Q: The target is a Roadblock/LAMTOR2 domain-containing protein: MAQIDELIKEFSEQVEQILVTSIINLEDGTPMAGFTSDEDLDINIPVAYFSEVARRTLSALEASEMGEFQDMVMSTDQYYVLMRVIPGGSYVHFLAITTKGNWGIAKILMKKYAEKFAEALP

The starting design is a 69-residue minibinder: MTEAELLERARAVYDLLEPLFPIPLSVSREVEVRRGTRDGEPYERLIFPIRLDDGRLFVEISYKPDDAQ

Predicted starting complex, target first:
């Protein structure tokens, strides 16, 4: 826990065009850490919404006997949203970047940090 | 499992998630499943193409498939 705030800040500095990122507890939607580049953005708003998206994706894949959720990319007309289940399965890493950013590079960075986040989480 | 059964399950996932998407989605229930490997393990992607006049939009979900399909 004490290291997670430093890790999310370090991660955020690597990501071009970042809007918001957070590590979210999948069981209750609690943000364990977060960063936003927008002073006016309440992180809790996107965290609440995308924690529900992540939980429902996991449930839908399980109910349909498809498999174990690993990651998601959502392309919209305003931003890219990425999510990655952290090793261990209890947390998800959420990231939103502007459409000027490269979501492929962002995906690689999220994968690069996944084990570090897992080690810093309970 | 047949390709038709796989597509039916993929559409069921689409239907469960479609109301949550924060953007307009196409009226069609288009879904694509792509199979592959990641680090020597099987992995699959569901792709929900979204068609809008102002660009190409999508949702892509990656998962580790269950055994014995």
């Amino acid at each position: 826990m004490a290291q997670i705030d430093e890790l999310i800040k370090e991660f955020s500095e690597q990501v071009e065009q970042i809007l918001v990122t957070s590590i979210i507890n999948l069981e209750d939607g609690t943000p364990m850490a977060g960063f936003t580049s927008d002073e006016d953005l309440d992180i809790n708003i996107p965290v609440a919404y995308f924690s529900e998206v992540a939980r429902r994706t996991l449930s839908a894949l399980e109910a349909s006997e498809m498999g174990e959720f690993q990651d998601m990319v959502m392309s919209t007309d305003q931003y890219y949203v990425l999510m990655r289940v952290i090793p261990g399965g209890s947390y998800v890493h959420f990231l939103a970047i502007t459409t000027k950013g490269n979501w492929g590079i962002a995906k690689i960075l999220m994968k690069k940090y996944a084990e570090k986040f897992a080690e810093a989480l309970p | 499992m047949t390709e038709a059964e796989l597509l039916e399950r993929a559409r069921a996932v689409y239907d469960l998630l479609e109301p949550l998407f924060p953007i307009p989605l196409s009226v069609s229930r288009e879904v694509e499943v792509r199979r592959g490997t990641r680090d020597g393990e099987p992995y699959e992607r569901l792709i929900f193409p979204i068609r809008l006049d102002d660009g190409r939009l999508f949702v892509e979900i990656s998962y580790k498939p269950d055994d014995a399909q």

Where do they meet?

A: The binder's third strand pairs with the target strand running from Gly67 to Ser75. Its first helix lies against a helical face of the target that includes Val53, Arg56, Thr57, Ala60 and Leu61, and reaches Met66 in the adjoining loop. All complexes here are computed models, so the outcomes are predictions, not measurements.

Q: How does a variant with leucine 20 to asparagine and lysine 64 to tryptophan fare?

A: It ranks worse than the start. In the starting binder, helical Leu20 rests against target Val53 and Arg56, while Lys64 pairs its backbone with target Glu68. The variant cannot be placed reliably. Lost hydrophobic packing or added bulk could be responsible, but the mutations cannot be separated.

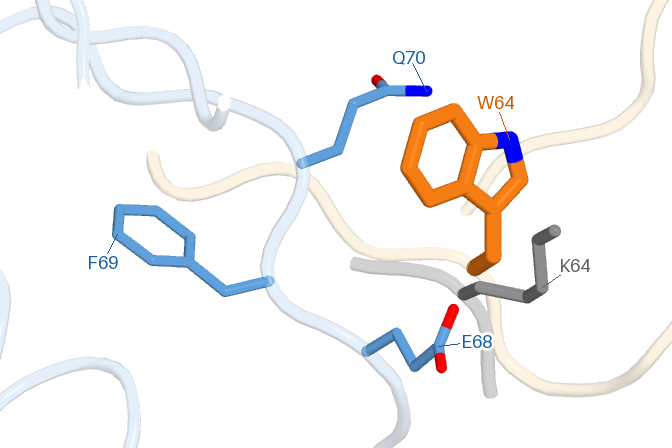
Lysine 64 to tryptophan, with the old side chain gray, the new one orange, and target Glu68, Phe69 and Gln70 blue. Only one of the repeated predictions is pictured each time, with dashes for its possible hydrogen bonds; the description keeps to bonds found in a majority of the models.

Q: What about leucine 17 to tyrosine with proline 65 to tyrosine?

A: Predicted affinity falls sharply, and no dependable binding arrangement emerges. Binder Leu17 fits against target Arg56, Thr57 and Ala60, where a ring may be too large. Binder Pro65 only grazes target Met66 and Gly67, though its replacement could also contribute.

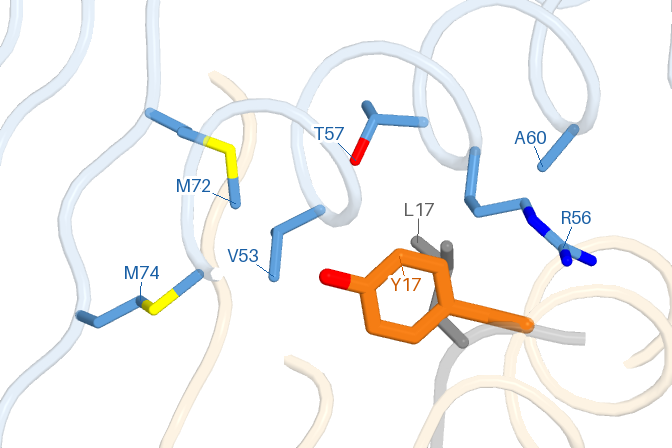
Leucine 17 to tyrosine, near target Arg56, Thr57 and Ala60.

Q: And lysine 64 to arginine?

A: Predicted affinity is about the same. Arginine keeps the backbone hydrogen bond to target Glu68 and adds a salt bridge to it, while binder Ile23 loses contact with target Thr76. The mutation is not kept.

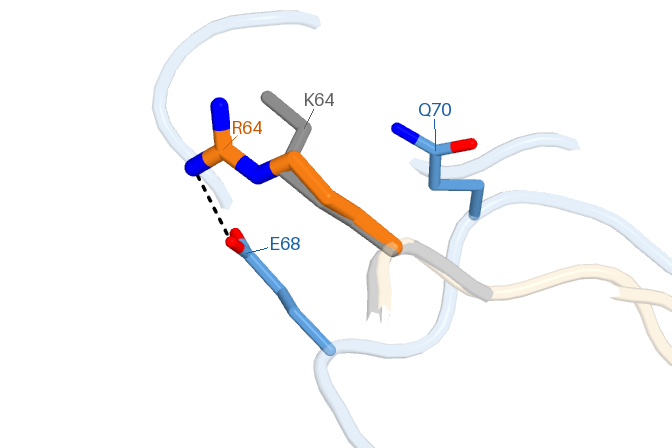
Lysine 64 to arginine, beside target Glu68 and Gln70.

Q: What does proline 65 to phenylalanine do?

A: It is predicted to weaken binding, and the binder's placement becomes uncertain. Since the proline hardly meets the target, its value may lie in restraining the end of the third strand. The earlier tyrosine here may therefore have been costly too.

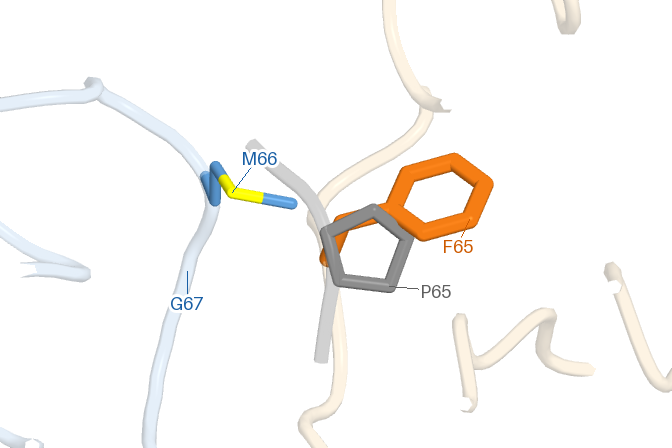
Proline 65 to phenylalanine, near target Met66 and Gly67.

Q: How about alanine 10 to leucine with phenylalanine 58 to tyrosine?

A: The modelled interface deteriorates. Binder Phe58 touches target Val73, Ser75 and Trp103, whereas tyrosine retains only Ser75. In the helix, Ala10 brushes target Met66, but leucine finds no lasting partner, and binder Arg9, Val13 and Leu17 each lose some packing. Either mutation could be to blame.

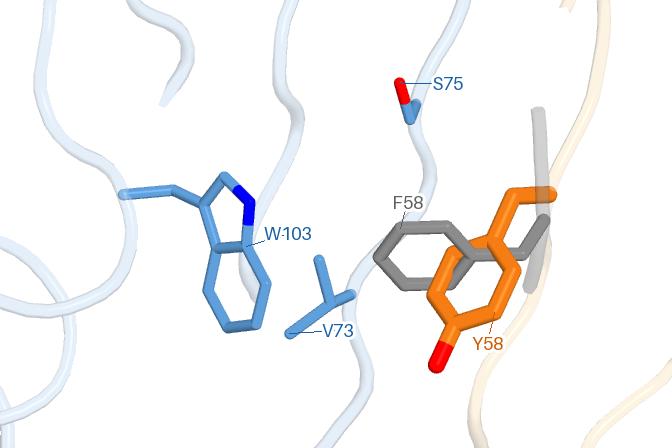
Phenylalanine 58 to tyrosine, with target Val73, Ser75 and Trp103.

Q: What happens with tyrosine 63 to lysine?

A: Predicted affinity is far lower. The tyrosine ring, on the third strand, lies against target Leu61, Met66 and Gly67; with lysine, no reliable complex emerges. A flexible, charged chain is probably a poor cover for this largely nonpolar patch.

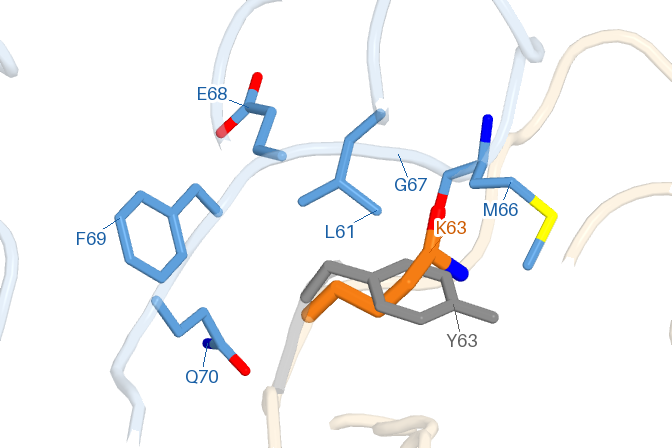
Tyrosine 63 to lysine, facing target Leu61, Met66 and Gly67.

Q: And lysine 64 to leucine with aspartate 66 to glutamate?

A: The ranking hardly moves. Both positions keep their backbone hydrogen bonds. Leucine adds packing against target Gln70 and glutamate against target Glu65, while binder Arg38 loses its hydrogen bond to Gln70. Neither mutation is retained.

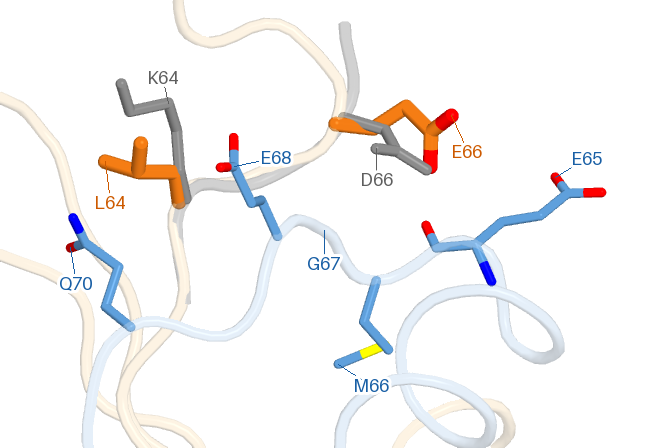
Lysine 64 to leucine and aspartate 66 to glutamate, along target Glu65, Met66, Glu68 and Gln70.

Q: What about leucine 20 to valine?

A: Predicted affinity holds steady. Valine preserves the backbone hydrogen bond to target Tyr49 and the packing against target Val53 and Arg56, and binder Phe21 now also reaches Val53. A smaller hydrophobic residue seems sufficient, but the start remains the best design so far.

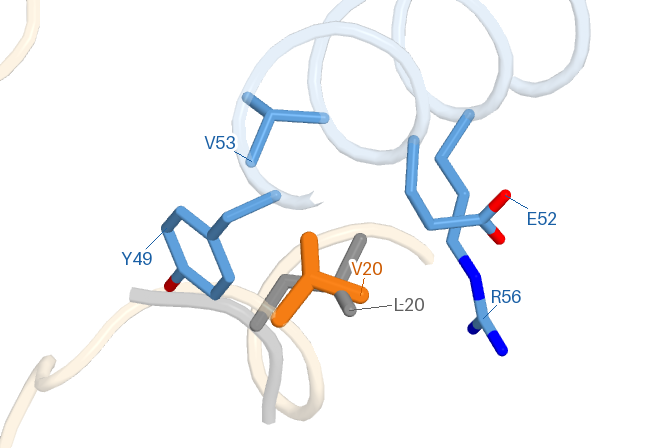
Leucine 20 to valine, among target Tyr49, Glu52, Val53 and Arg56.

Q: How does phenylalanine 58 to arginine fare?

A: Predicted affinity rises, making this the best design so far. The backbone hydrogen bond to target Ser75 survives, but the ring's packing against target Val73, Ser75 and Trp103 goes. Binder Leu57 trades target Thr76 for Met74, and binder Pro22 and Ile23 lose contacts. These changes do not readily explain the gain.

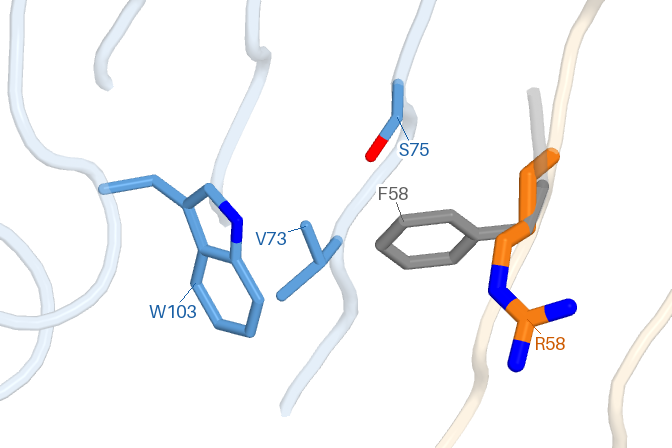
Phenylalanine 58 to arginine, beside target Val73, Ser75 and Trp103.

Q: From there, what about arginine 58 to tyrosine with isoleucine 61 to tryptophan?

A: That variant ranks far worse and has no trustworthy placement. Binder Ile61 nestles among target Thr57, Phe69 and Met72, between helix and strand, where tryptophan plausibly cannot fit. The favorable arginine is removed too, so the loss may be shared.

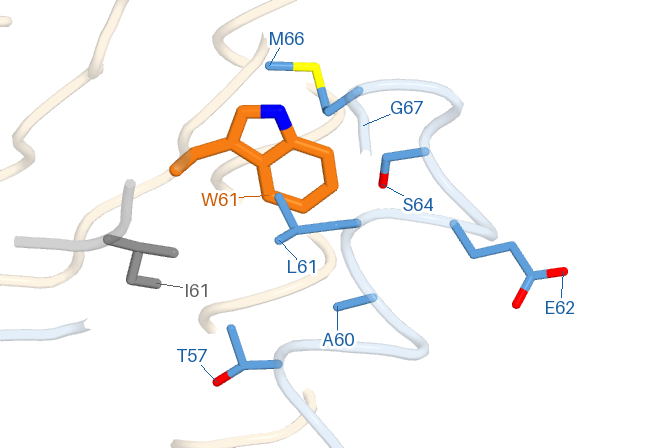
Isoleucine 61 to tryptophan, overlaid on the earlier design's pose, near target Thr57, Ala60, Leu61 and Met66.

Q: And isoleucine 23 to leucine?

A: Predicted binding is essentially unchanged. In the Arg58 design, neither side chain at this loop position keeps a consistent hold on the target. Isoleucine stays.

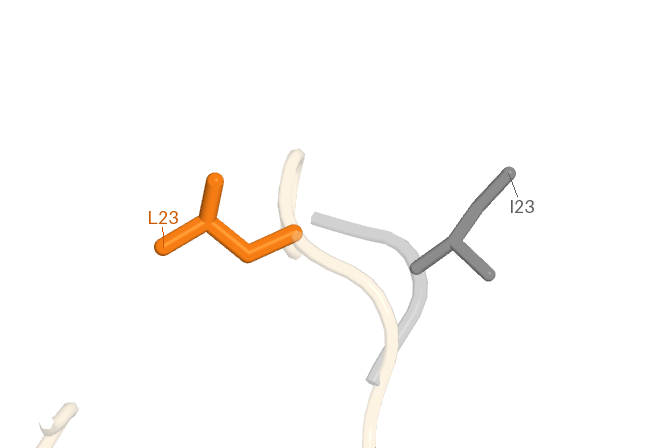
Isoleucine 23 to leucine, with no target residue close enough to draw.

Q: What comes of tyrosine 43 to serine with arginine 56 to glutamate?

A: The modelled interface improves, and both mutations carry forward. On the second strand, Tyr43 only skims target Gln70, whereas serine hydrogen-bonds to it. Binder Arg38 switches from hydrogen bonding to packing with Gln70 and is no longer near the like-charged target Lys107, while binder Arg9 gains a hydrogen bond to the backbone of target Glu65. Binder position 56 stays at the fringe of target Ser75, Thr76 and Asp77. Serine makes the more visible change, but neither mutation is tested alone.

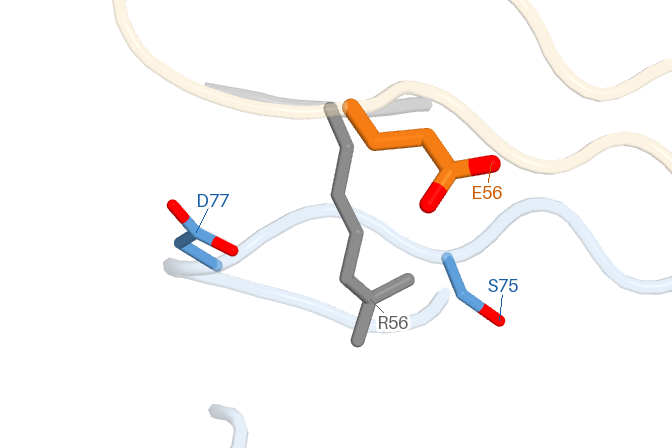
Binder arginine 56 to glutamate, near target Ser75 and Asp77.

Q: What does glutamate 60 to isoleucine do?

A: Predicted affinity falls. The strand's backbone hydrogen bond to target Val73 persists, and farther away binder Leu6 loses its contact with target Met66. The local contacts offer no clear cause.

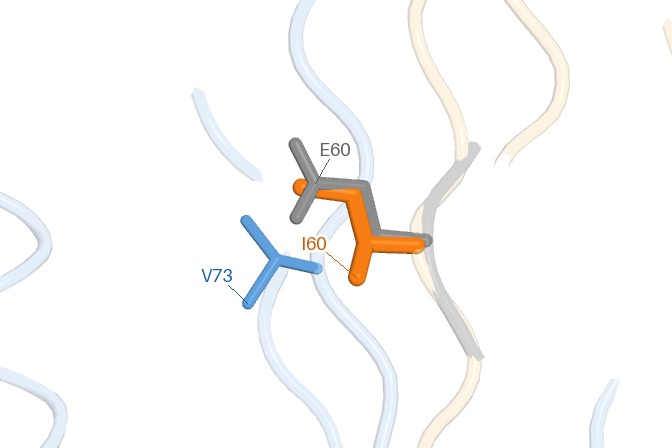
Glutamate 60 to isoleucine, opposite target Val73.

Q: How about glycine 55 to lysine?

A: It is predicted to weaken binding greatly. Glycine scarcely reaches target Asp77, while lysine lies against it and forms a salt bridge, so the contacts do not account for the loss. Perhaps the entry to the third strand needs a backbone shape that glycine adopts more easily.

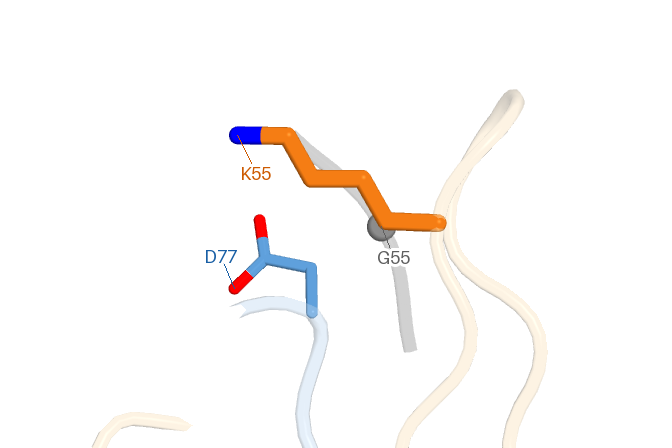
Glycine 55 to lysine, beside target Asp77.

Q: And glutamate 60 to isoleucine together with aspartate 66 to leucine?

A: This ranks about level with the best design so far, and neither is kept. Both backbone hydrogen bonds remain, and leucine adds packing against target Glu65 and Gly67. Since Ile60 alone ranks worse, Leu66 appears to compensate, possibly through that packing.

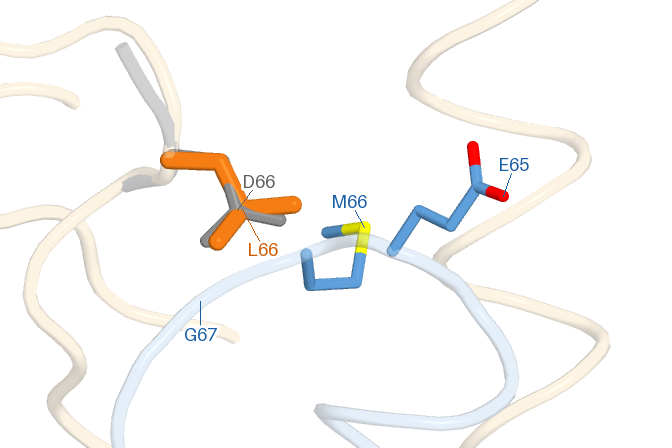
Aspartate 66 to leucine, with target Glu65, Met66 and Gly67.

Q: What about alanine 12 to arginine with leucine 17 to valine?

A: Predicted affinity is lower. These helix contacts change little: position 12 still only brushes target Ser64, and valine, like leucine, meets target Arg56 and Thr57. Valine is shorter and less suited to helices, which might matter, but the arginine could also be responsible.

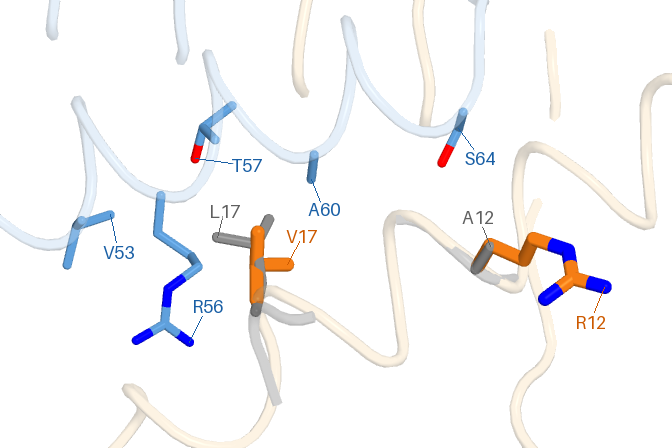
Leucine 17 to valine and alanine 12 to arginine, facing target Arg56, Thr57, Ala60 and Ser64.

Q: What happens with arginine 29 to alanine?

A: It is predicted to strengthen binding and joins the best design so far. Neither residue at this loop position makes sustained contact with the target, and binder Leu57 loses its packing against target Met74. The benefit may be indirect, through loop shape or overall charge.

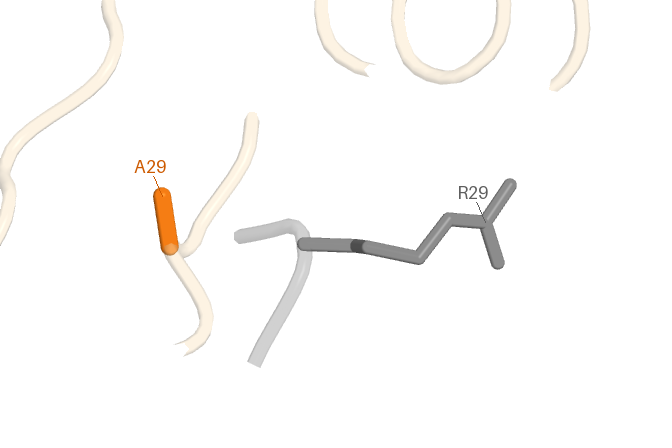
Arginine 29 to alanine, with no target residue near enough to show.

Q: And leucine 16 to glutamate?

A: Predicted affinity falls steeply. Binder Leu16 rests on target Ala60. Glutamate keeps that contact and adds packing, a backbone hydrogen bond and a salt bridge with target Arg56. Elsewhere, binder Ala10 and Leu57 gain contacts, but Leu46 loses target Met66 and Val59 loses target Met72. Drawing a charge out of water beside Ala60 may cost more than the salt bridge returns.

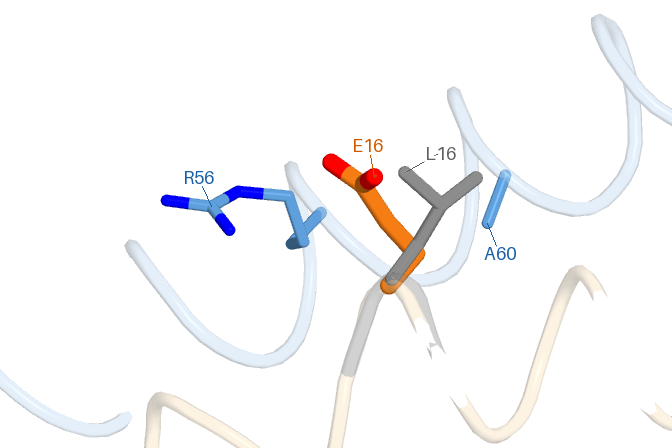
Leucine 16 to glutamate, near target Arg56 and Ala60.

Q: Which design is best overall?

A: The one combining arginine 29 to alanine, tyrosine 43 to serine, arginine 56 to glutamate and phenylalanine 58 to arginine. It ranks far better than the start, and its interface is predicted with confidence.

Its sequence is: MTEAELLERARAVYDLLEPLFPIPLSVSAEVEVRRGTRDGEPSERLIFPIRLDDGELRVEISYKPDDAQ

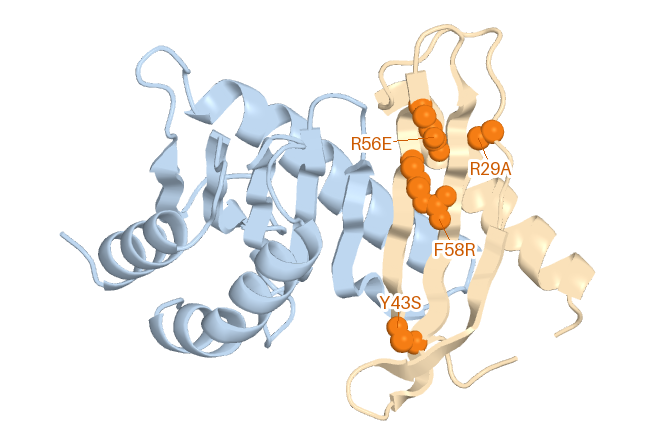
The whole final complex, with the target pale blue, the binder pale orange and side chains that differ from the start as orange spheres.

Q: So what does this target want from a binder?

A: The predictions favor a paired strand beside a hydrophobic helix face. Binder positions 58, 60, 62, 64 and 66 make backbone hydrogen bonds along the target's edge. Their side chains still matter: arginine is preferred at 58 and glutamate over isoleucine at 60, while 64 and 66 tolerate some variety.

Between them, binder Val59, Ile61 and Tyr63 cover target Met74, Met72, Phe69, Leu61 and Met66, suggesting aliphatic residues at 59 and 61 and an aromatic ring at 63. The helix supplies nonpolar Leu6, Val13, Leu16, Leu17 and either leucine or valine at 20, with Arg9 pairing with target Glu65. Around this core, the predictions favor Ala29, and Ser43 together with Glu56.

They argue against glutamate at 16, lysine at 63, lysine in place of Gly55 and an aromatic residue in place of Pro65. Large rings at 17 and 61 are also suspect, although each appears only alongside another mutation. An added salt bridge alone is no reason to expect tighter binding: those from positions 16, 55 and 64 bring no predicted gain.